The target is a DUF982 domain-containing protein, whose residues are written without a prefix: MTSEPLSPTPLTLELADPKRLIFESFRIEGITPEECRSIFVDWALSLPEGVDAADAARLLLETHAPKAQAAGEAGHPMVKVLVEGATAARTTPRRKGGRAGRFAEME

The starting binder is an antibody Fv, with heavy (H:) and light (L:) chains each numbered sequentially: VH: QVQLVQSGAEVKKPGASVKVSCKASGYTFTDANIHWVRQAPGQGLEWMGRIVLVYNIPKYAPRLQDRVTMTRDTSTSTVYMELSSLRSEDTAVYYCARELPGEGLDYWGQGTTVTVSS VL: DVVMTQSPLSLPVTLGQPASISCKSSQSLLDSDGSNLLHWFQQRPGQSPRRLIYKVSNRASGVPDRFSGSGSGTDFTLKISRVEAEDVGVYYCMQSVQTPYTFGQGTRLEIK

In silico complex, binder last:
């Protein structure tokens, strides 16, 4: 594992959710926990090189959770998924090809 | 080059159904959503619904919910809109339009004229 | 449903002069990420609509810089700094903050 790389730009919503998959998940009525976990995996695979998934999950949680909870959706399943992603152990091995296997901090 | 190419004009009788296709090219099909918007002669734009393509989840305008179905075929990069129990007030140009989530409808098809006449 | 109200509905403009179109929503269009989900479209005669402006002020690719958008919350404006002959058509605002997505009634811009 290399020393923590320096990002040339601050983490932005554009970098943290480049296809707006997390944004979309809060706009799908009746979304299930299983669908949220599937979206989360697709989202993690969409992240640009140099963007840490736990950091991105924290930003997206801070952005989306207050409005979802204020609107009476405190149990929205993507909130829980983001919390798990944001609190997972960081500093994973360097990523290889593949998808879900490279993103273990979902739990 | 993003393109949305729709099927040709249709003439229908009241009570029939119509199914309009929208073939997407120039981008990864499931990276965006497809919406349907119609425009009656001399009138404004009416949103009919959309389908979240990556997860195949539709949402319809409440006024049309009982009569409209939107489906996808990922193998052909094509979305379909079917409107049943047609009435004369369904005479319109039907557009498909692409949305990158949150960015509005960035590319529009050429439109499909559906004429419902008794 | 979010009601979108445009004014004026008919806008005759002298070639080369500025034009301004108002769009008001019945509810705030502010989304959780701090952006307002209000978009502007142009429909030239006989053509499909095209996106001009998205999220209030972002010009779509290929749209001349004489088009600009502003506003927040419930009040939004599209401005054309110098109207050209090709600007003739109908302009629509649309909200995408909640389904059903809704359009304004349209503003018909004509050269007088």
């Amino acid at each position: 594992m290399t020393s923590e790389p320096l990002s040339p730009t601050p983490l932005t919503l554009e970098l943290a959710d480049p296809k707006r998959l997390i944004f979309e998940s809060f706009r799908i009525e009746g979304i299930t926990p299983e669908e949220c976990r599937s979206i989360f995996v697709d989202w993690a695979l969409s992240l640009p090189e140099g963007v840490d998934a736990a950091d991105a999950a924290r930003l997206l949680l801070e952005t989306h959770a207050p409005k979802a909870q204020a609107a009476g959706e405190a149990g929205h399943p993507m909130v829980k998924v983001l919390v798990e992603g944001a609190t997972a152990a960081r500093t994973t091995p360097r990523r290889k090809g593949g998808r879900a296997g490279r993103f273990a901090e979902m739990e | 080059q993003v393109q949305l190419v729709q099927s040709g004009a249709e003439v229908k009788k009241p009570g029939a159904s119509v199914k309009v296709s929208c073939k997407a090219s120039g981008y990864t099909f499931t990276d965006a959503n497809i919406h349907w918007v119609r425009q009656a002669p001399g009138q404004g734009l009416e949103w009919m619904g959309r389908i979240v393509l990556v997860y195949n989840i539709p949402k319809y305008a409440p006024r049309l919910q009982d009569r409209v179905t939107m489906t996808r075929d990922t193998s052909t990069s094509t979305v379909y809109m079917e409107l049943s129990s047609l009435r004369s007030e369904d005479t319109a140009v039907y557009y498909c339009a692409r949305e990158l989530p949150g960015e509005g409808l960035d590319y529009w098809g050429q439109g499909t004229t559906v004429t419902v006449s008794s | 449903d979010v009601v979108m109200t445009q004014s004026p509905l008919s806008l005759p403009v002298t070639l080369g002069q500025p034009a301004s179109i108002s769009c008001k929503s019945s509810q705030s269009l502010l989304d959780s990420d701090g952006s307002n989900l209000l978009h502007w479209f142009q429909q030239r005669p006989g053509q499909s609509p095209r996106r001009l402006i998205y999220k209030v002020s972002n010009r779509a690719s290929g749209v001349p810089d004489r088009f600009s958008g502003s506003g927040s919350g419930t009040d939004f404006t599209l401005k054309i700094s110098r109207v050209e002959a090709e600007d003739v058509g109908v302009y629509y605002c649309m909200q995408s903050v909640q389904t059903p997505y809704t359009f304004g009634q349209g503003t018909r811009l004509e050269i007088k």

All structures and binding changes described here are a computational model's predictions, not experimental observations.

In trial 1, the binder carrying H:P101Q is predicted to bind worse than the starting design. The proline, in CDR-H3, rests against target R20, F23 and E24, and its backbone hydrogen-bonds to R20. The variant cannot be placed reliably on the target, so its contacts are unknown. A compact, rigid ring may suit this site better than a flexible polar side chain.

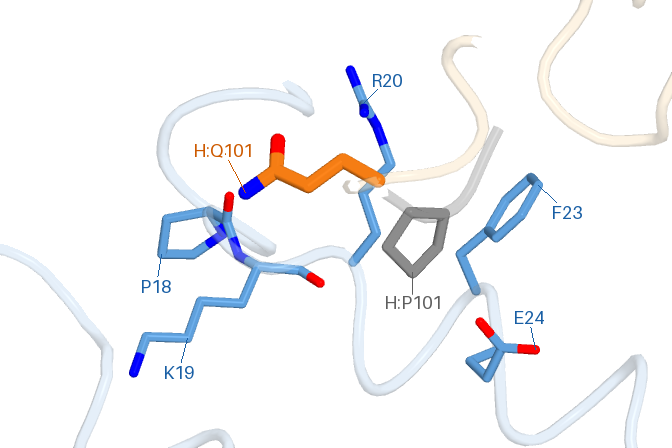
H:P101Q overlaid on the earlier design's pose, with the old side chain gray, the new one orange and target P18, K19, R20, F23 and E24 blue. These views use one predicted model apiece and draw its polar contacts as dashes; the description keeps to bonds found in a majority of the models.

Trial 2 sets the H:E103G variant against the starting design, and its predicted binding is inferior. This CDR-H3 glutamate lies against target R20 and forms a salt bridge with it. No dependable complex is obtained for the variant, but glycine can supply neither the charge nor the side-chain packing, and may also loosen the loop.

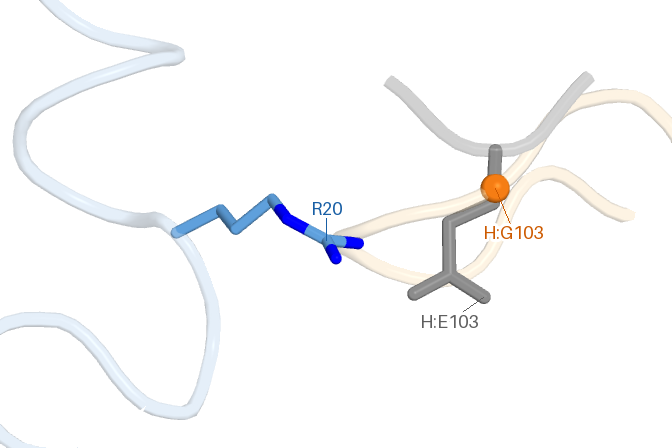
H:E103G overlaid on the earlier design's pose, beside target R20.

In trial 3, compared with the starting design, the binder carrying L:S96Q shows a computed loss of affinity. L:S96, in CDR-L3, hydrogen-bonds to target R27 through its backbone. Glutamine could in principle keep that bond, so its extra bulk may be the difficulty, although the variant's placement is too uncertain to tell.

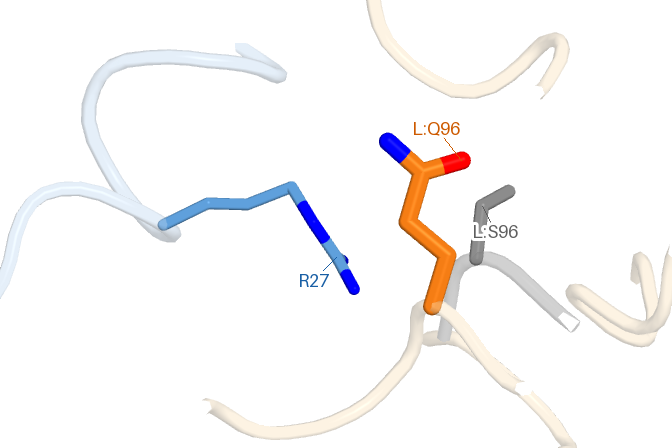
L:S96Q with target R27.

Trial 4 assesses L:D33F/L:L37D against the target, and the prediction is a loss in affinity. Both CDR-L1 residues begin with only glancing contacts, L:D33 with target L13, F23 and T63, and L:L37 with F23 and R27. The pair puts an aromatic ring in place of one charge and introduces another at a hydrophobic position. The resulting binding mode is unresolved, and neither mutation can be blamed individually.

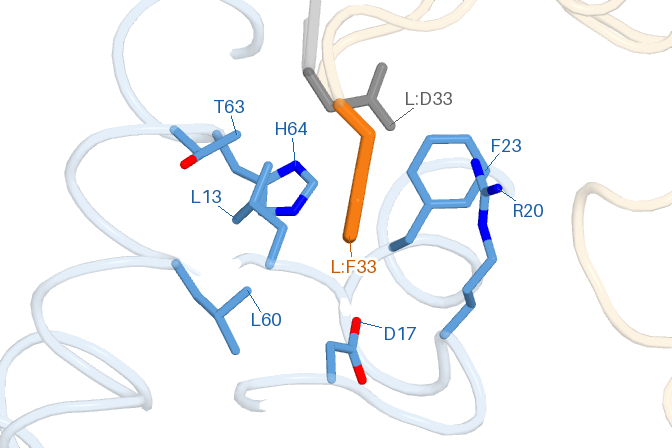
L:D33F among target residues including L13, R20, F23 and T63.

In trial 5, L:T99V is expected to leave the antibody a weaker binder. The CDR-L3 threonine only grazes target E29. Valine has a similar shape but no hydroxyl, and the variant has no trustworthy bound structure. So marginal a contact does not explain the loss.

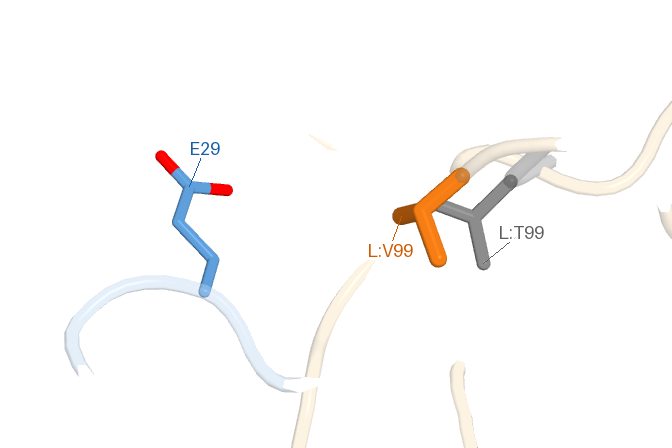
L:T99V with target E29.

For L:Q98E, in trial 6, the verdict is that predicted binding holds about steady. Neither glutamine nor glutamate at this CDR-L3 position makes a persistent contact with the target, which is consistent with the added charge mattering little. The mutation is not kept.

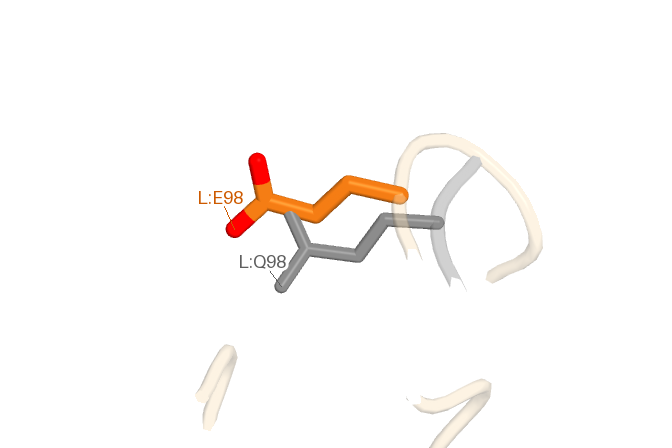
L:Q98E, with no target residue near enough to be drawn.

Carrying H:I57N/H:E103Q, the binder in trial 7 is modelled to bind worse than the starting design. H:I57, in CDR-H2, originally packs against target I28, while H:E103 pairs with R20. The new contacts cannot be assigned with confidence. As with H:E103G, removing the charge opposite R20 is a plausible cost, but the loss of a hydrophobic partner for I28 may also contribute.

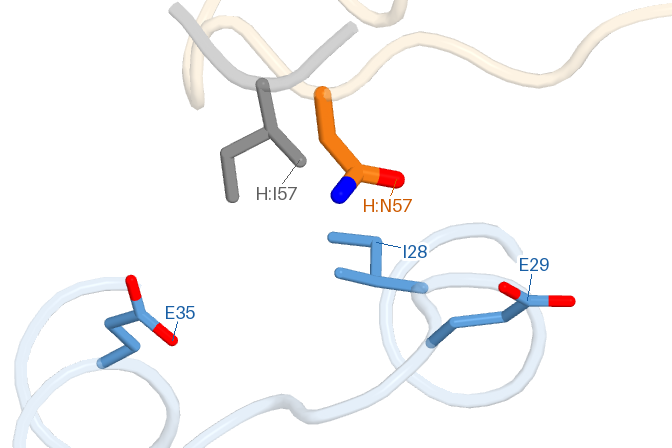
H:I57N with target I28, E29 and E35.

When trial 8 sets H:I57K against the starting design, its predicted binding is far superior. Lysine preserves the packing that isoleucine makes with target I28 and adds a salt bridge to E35. Its hydrocarbon stem appears to serve the hydrophobic contact while its charged tip reaches the acid. This variant becomes the best design so far.

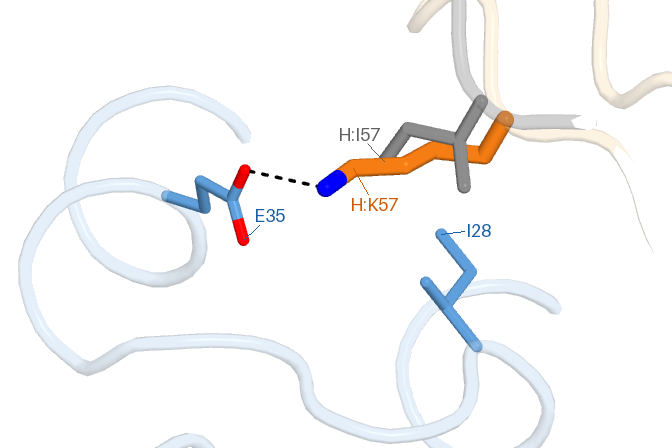
H:I57K with target I28 and E35.

In trial 9, relative to the best design so far, the binder carrying H:R50E shows a large predicted loss of affinity. The CDR-H2 arginine donates a hydrogen bond to the backbone of target R27. Glutamate gives up that bond and brings a negative charge close to E24, where repulsion is likely. Elsewhere, the L:D31 salt bridge to R27 and the L:S32 hydrogen bond to H64 disappear, although L:Y101 gains a hydrogen bond to R27.

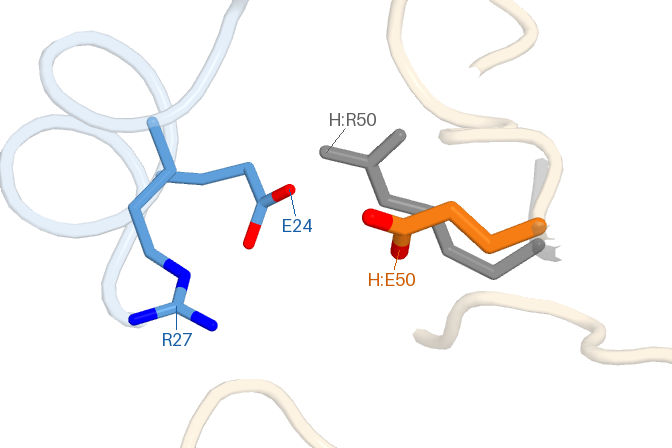
H:R50E with target E24 and R27.

Variant H:N33T/H:P101Y, assessed in trial 10, gives a large computed loss in affinity. Before mutation, H:N33 in CDR-H1 hydrogen-bonds to target E24, and H:P101 fits against R20, F23 and E24. No reliable arrangement emerges for the variant. Threonine may fall short of E24, and tyrosine may be too bulky for the proline's site, but the two effects cannot be separated.

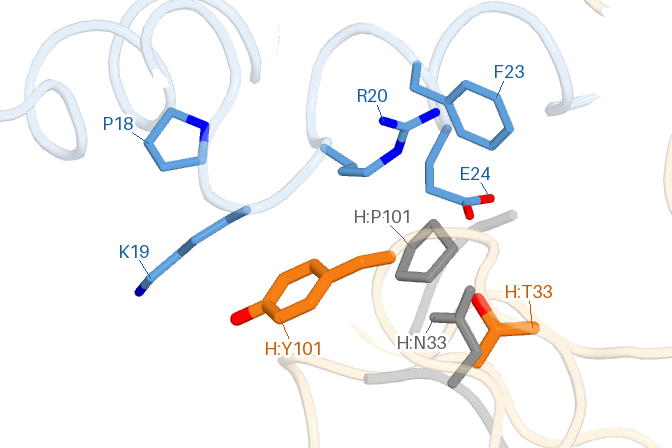
H:N33T/H:P101Y with target P18, K19, R20, F23 and E24.

In trial 11, H:K57Q leaves the antibody a weaker predicted binder than the best design so far. Glutamine still lies against target I28 but cannot form the salt bridge with E35. The L:D31 bridge to R27 is also lost, while H:Y55 gains contact with I28 and L:Y101 a hydrogen bond to R27. Together with trial 8, this suggests that the advantage of H:K57 comes from its positive charge, since all three side chains compared reach I28.

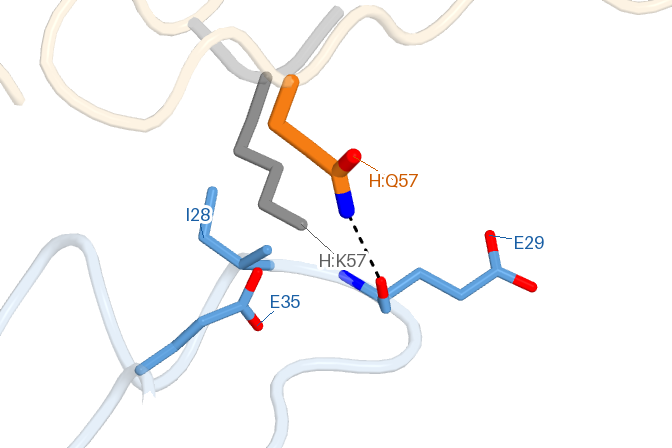
H:K57Q with target I28, E29 and E35.

The verdict on H:R50W/L:S32T, in trial 12, is that modelled binding worsens greatly. H:R50 ordinarily bonds to the backbone of target R27, while L:S32 in CDR-L1 hydrogen-bonds to H64 and touches K67. How the variant sits on the target is uncertain. Losing the arginine would fit the result of trial 9, though the added methyl group at L:32 could share responsibility.

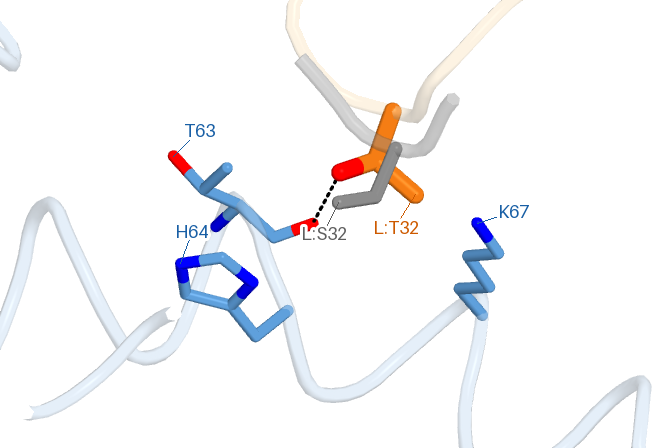
L:S32T with target T63, H64 and K67.

Carrying H:D31S, the binder in trial 13 is predicted to bind worse than the best design so far. The CDR-H1 aspartate forms a salt bridge with target K19, whereas the shorter, neutral serine makes no lasting target contact. The missing charge pair is the simplest explanation.

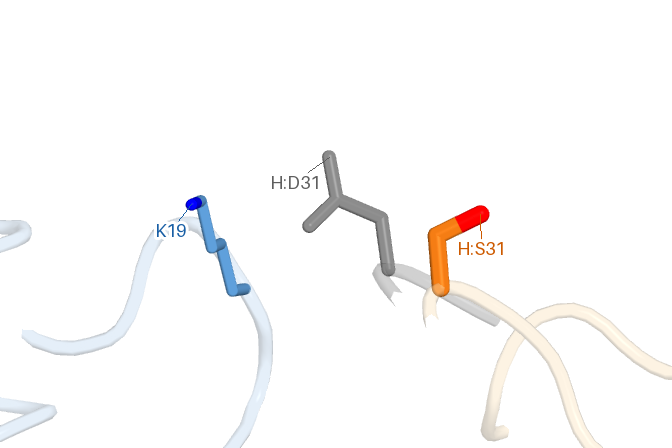
H:D31S with target K19.

Trial 14 compares the H:V54R variant with the best design so far, and its computed binding is superior. Valine at this CDR-H2 position scarcely reaches target L21, while the longer arginine packs against it. Arginine also brings its positive charge near K19, but the added packing seems to outweigh any repulsion. H:V54R is carried forward with H:I57K.

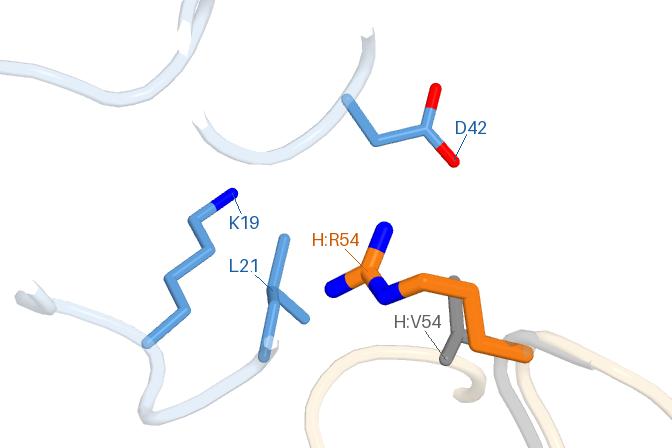
H:V54R with target K19, L21 and D42.

In trial 15, against the best design so far, the binder carrying L:K55D shows a predicted loss of affinity. The CDR-L2 lysine sits near the like charge of target R20, and aspartate turns that encounter into a salt bridge. The heavy chain's contacts shift as well. H:Y55 gains packing with E35, H:K57 bonds to the G30 backbone, the H:G102 backbone bonds to R20, and H:R54 is no longer close to K19. However, H:D31 loses its bridge to K19, and H:V52 its packing with E24. These losses may outweigh the gains, so a locally attractive charge swap need not help the whole interface.

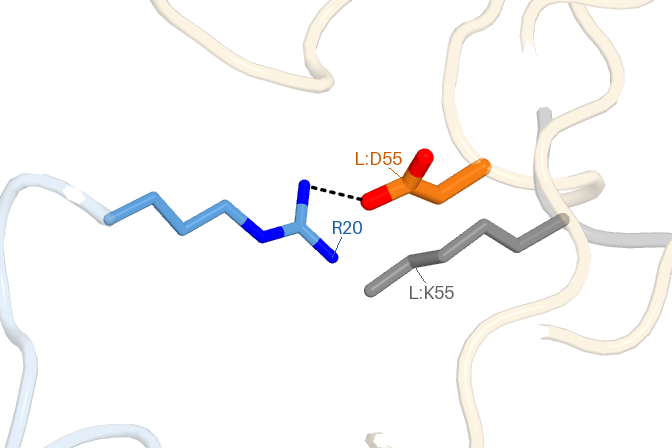
L:K55D with target R20.

Variant H:D31W/H:V52K, evaluated in trial 16, gives a large modelled loss in affinity. Tryptophan exchanges the salt bridge to target K19 for packing against K19 and L21. In CDR-H2, lysine keeps the valine's contacts with E24 and I28, adding contact with R27 and a bridge to E24. Nearby, H:R54 leaves K19 and pairs with D42, H:Y55 loses its hydrogen bond to D42 and meets I28, and H:K59 packs against E29. The lost K19 bridge echoes trial 13, and confining a lysine may be costly, but the contacts do not clearly account for so large a drop.

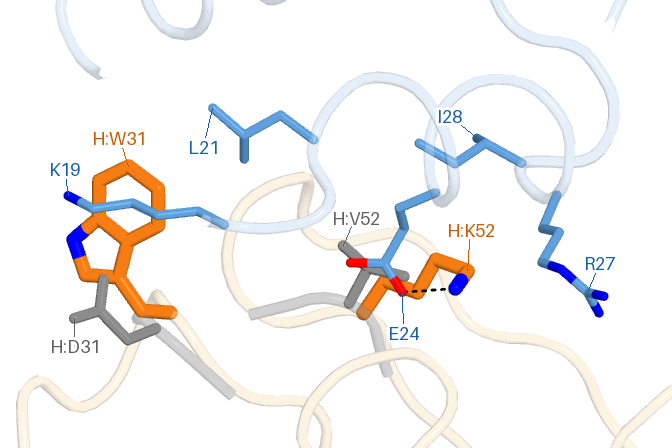
H:D31W/H:V52K with target K19, L21, E24, R27 and I28.

In trial 17, H:Y55L/L:L37Y makes the antibody a stronger predicted binder. The CDR-H2 tyrosine touches target I39 and hydrogen-bonds to D42, whereas leucine nestles against I31, E35 and I39, a largely hydrophobic patch. H:R54 now bridges to D42 and is clear of K19. In CDR-L1, a leucine that merely brushes F23 gives way to a tyrosine that packs against both R20 and F23 and hydrogen-bonds to R20. L:D33 gains a salt bridge to R20 and L:S32 a bond to the T63 backbone, while H:V52 loses packing with E24 and H:P101 with R20. Either mutation could underlie the gain, and both are kept.

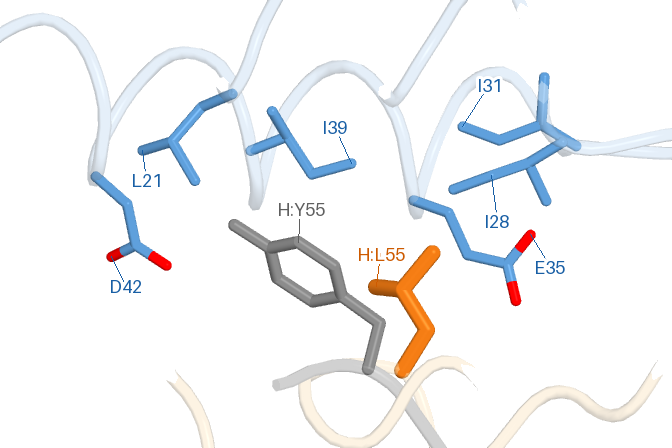
H:Y55L with target L21, I28, I31, E35, I39 and D42.

For H:V52K/H:P101K, in trial 18, the verdict is that predicted binding worsens relative to the best design so far. Valine at H:52 packs only against target I28, while lysine also meets R27 and forms a salt bridge with E24. At H:101, lysine retains the backbone hydrogen bond to R20 but trades the proline's packing with E24 for contact with K19 and R20 and a hydrogen bond to the P18 backbone. Elsewhere, H:E99 comes close to the like charge of E24, and H:D31 loses its bridge to K19. These electrostatic costs may outweigh the new contacts, though neither mutation is tested alone, and neither is kept.

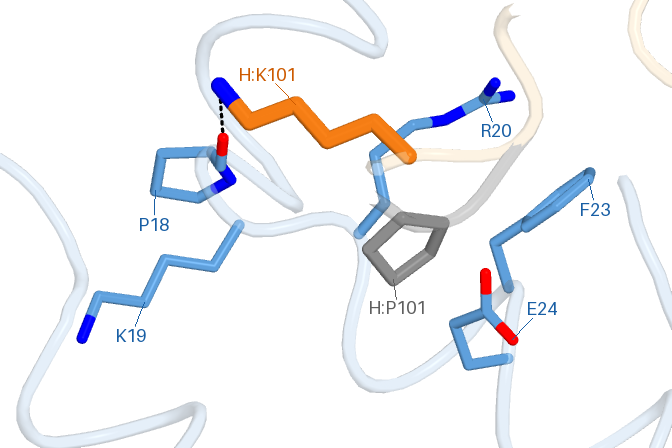
H:P101K with target P18, K19, R20, F23 and E24.

The best design overall carries H:V54R/H:Y55L/H:I57K/L:L37Y. It is predicted to bind far better than the starting design, and its interface is modelled with confidence.

Its sequence is: VH: QVQLVQSGAEVKKPGASVKVSCKASGYTFTDANIHWVRQAPGQGLEWMGRIVLRLNKPKYAPRLQDRVTMTRDTSTSTVYMELSSLRSEDTAVYYCARELPGEGLDYWGQGTTVTVSS VL: DVVMTQSPLSLPVTLGQPASISCKSSQSLLDSDGSNYLHWFQQRPGQSPRRLIYKVSNRASGVPDRFSGSGSGTDFTLKISRVEAEDVGVYYCMQSVQTPYTFGQGTRLEIK

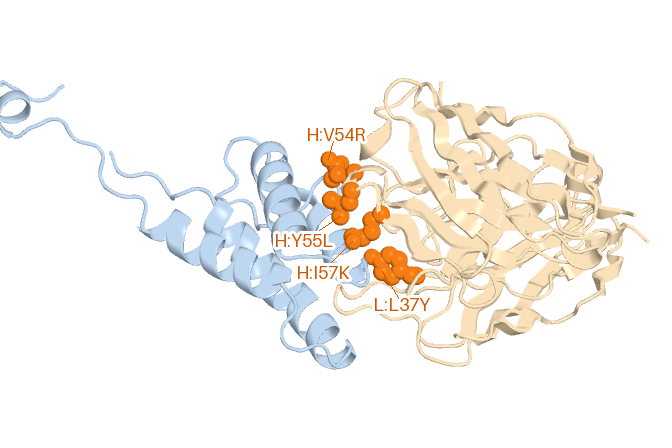
The whole final complex, with the target pale blue, the binder pale orange and the side chains that differ from the start as orange spheres.

Against this target, the predictions favor a CDR-H2 whose long, basic side chains combine hydrophobic packing with charge pairing. H:K57 lies against target I28 and reaches E35, H:R54 lies against L21 and reaches D42, and H:K59 pairs with E29. Arginine is also preferred at H:50, where it bonds to the R27 backbone near acidic E24. Among these charges, aliphatic H:V52 covers I28 and H:L55 covers I31 and I39, although the leucine is supported only in combination with L:Y37.

Opposite the target's basic residues, the favored design offers acids and hydrogen-bonding groups. H:D31 pairs with K19, L:D31 with R27 and K67, and L:D33 with R20, while aromatic L:Y37 spans R20 and F23. The predictions also favor retaining H:E103, though its bridge to R20 is not among the final contacts. Compact H:P101 and L:S96 appear best where the binder's backbone meets R20 and R27, and H:N33 supplies a polar partner for E24.

The predictions argue against an acid at H:50, neutral replacements for H:D31 or H:K57, and larger side chains at H:101 or L:96. They also disfavor aspartate at L:55 and both variants containing lysine at H:52, each of which gains a salt bridge while giving up the one between H:D31 and target K19.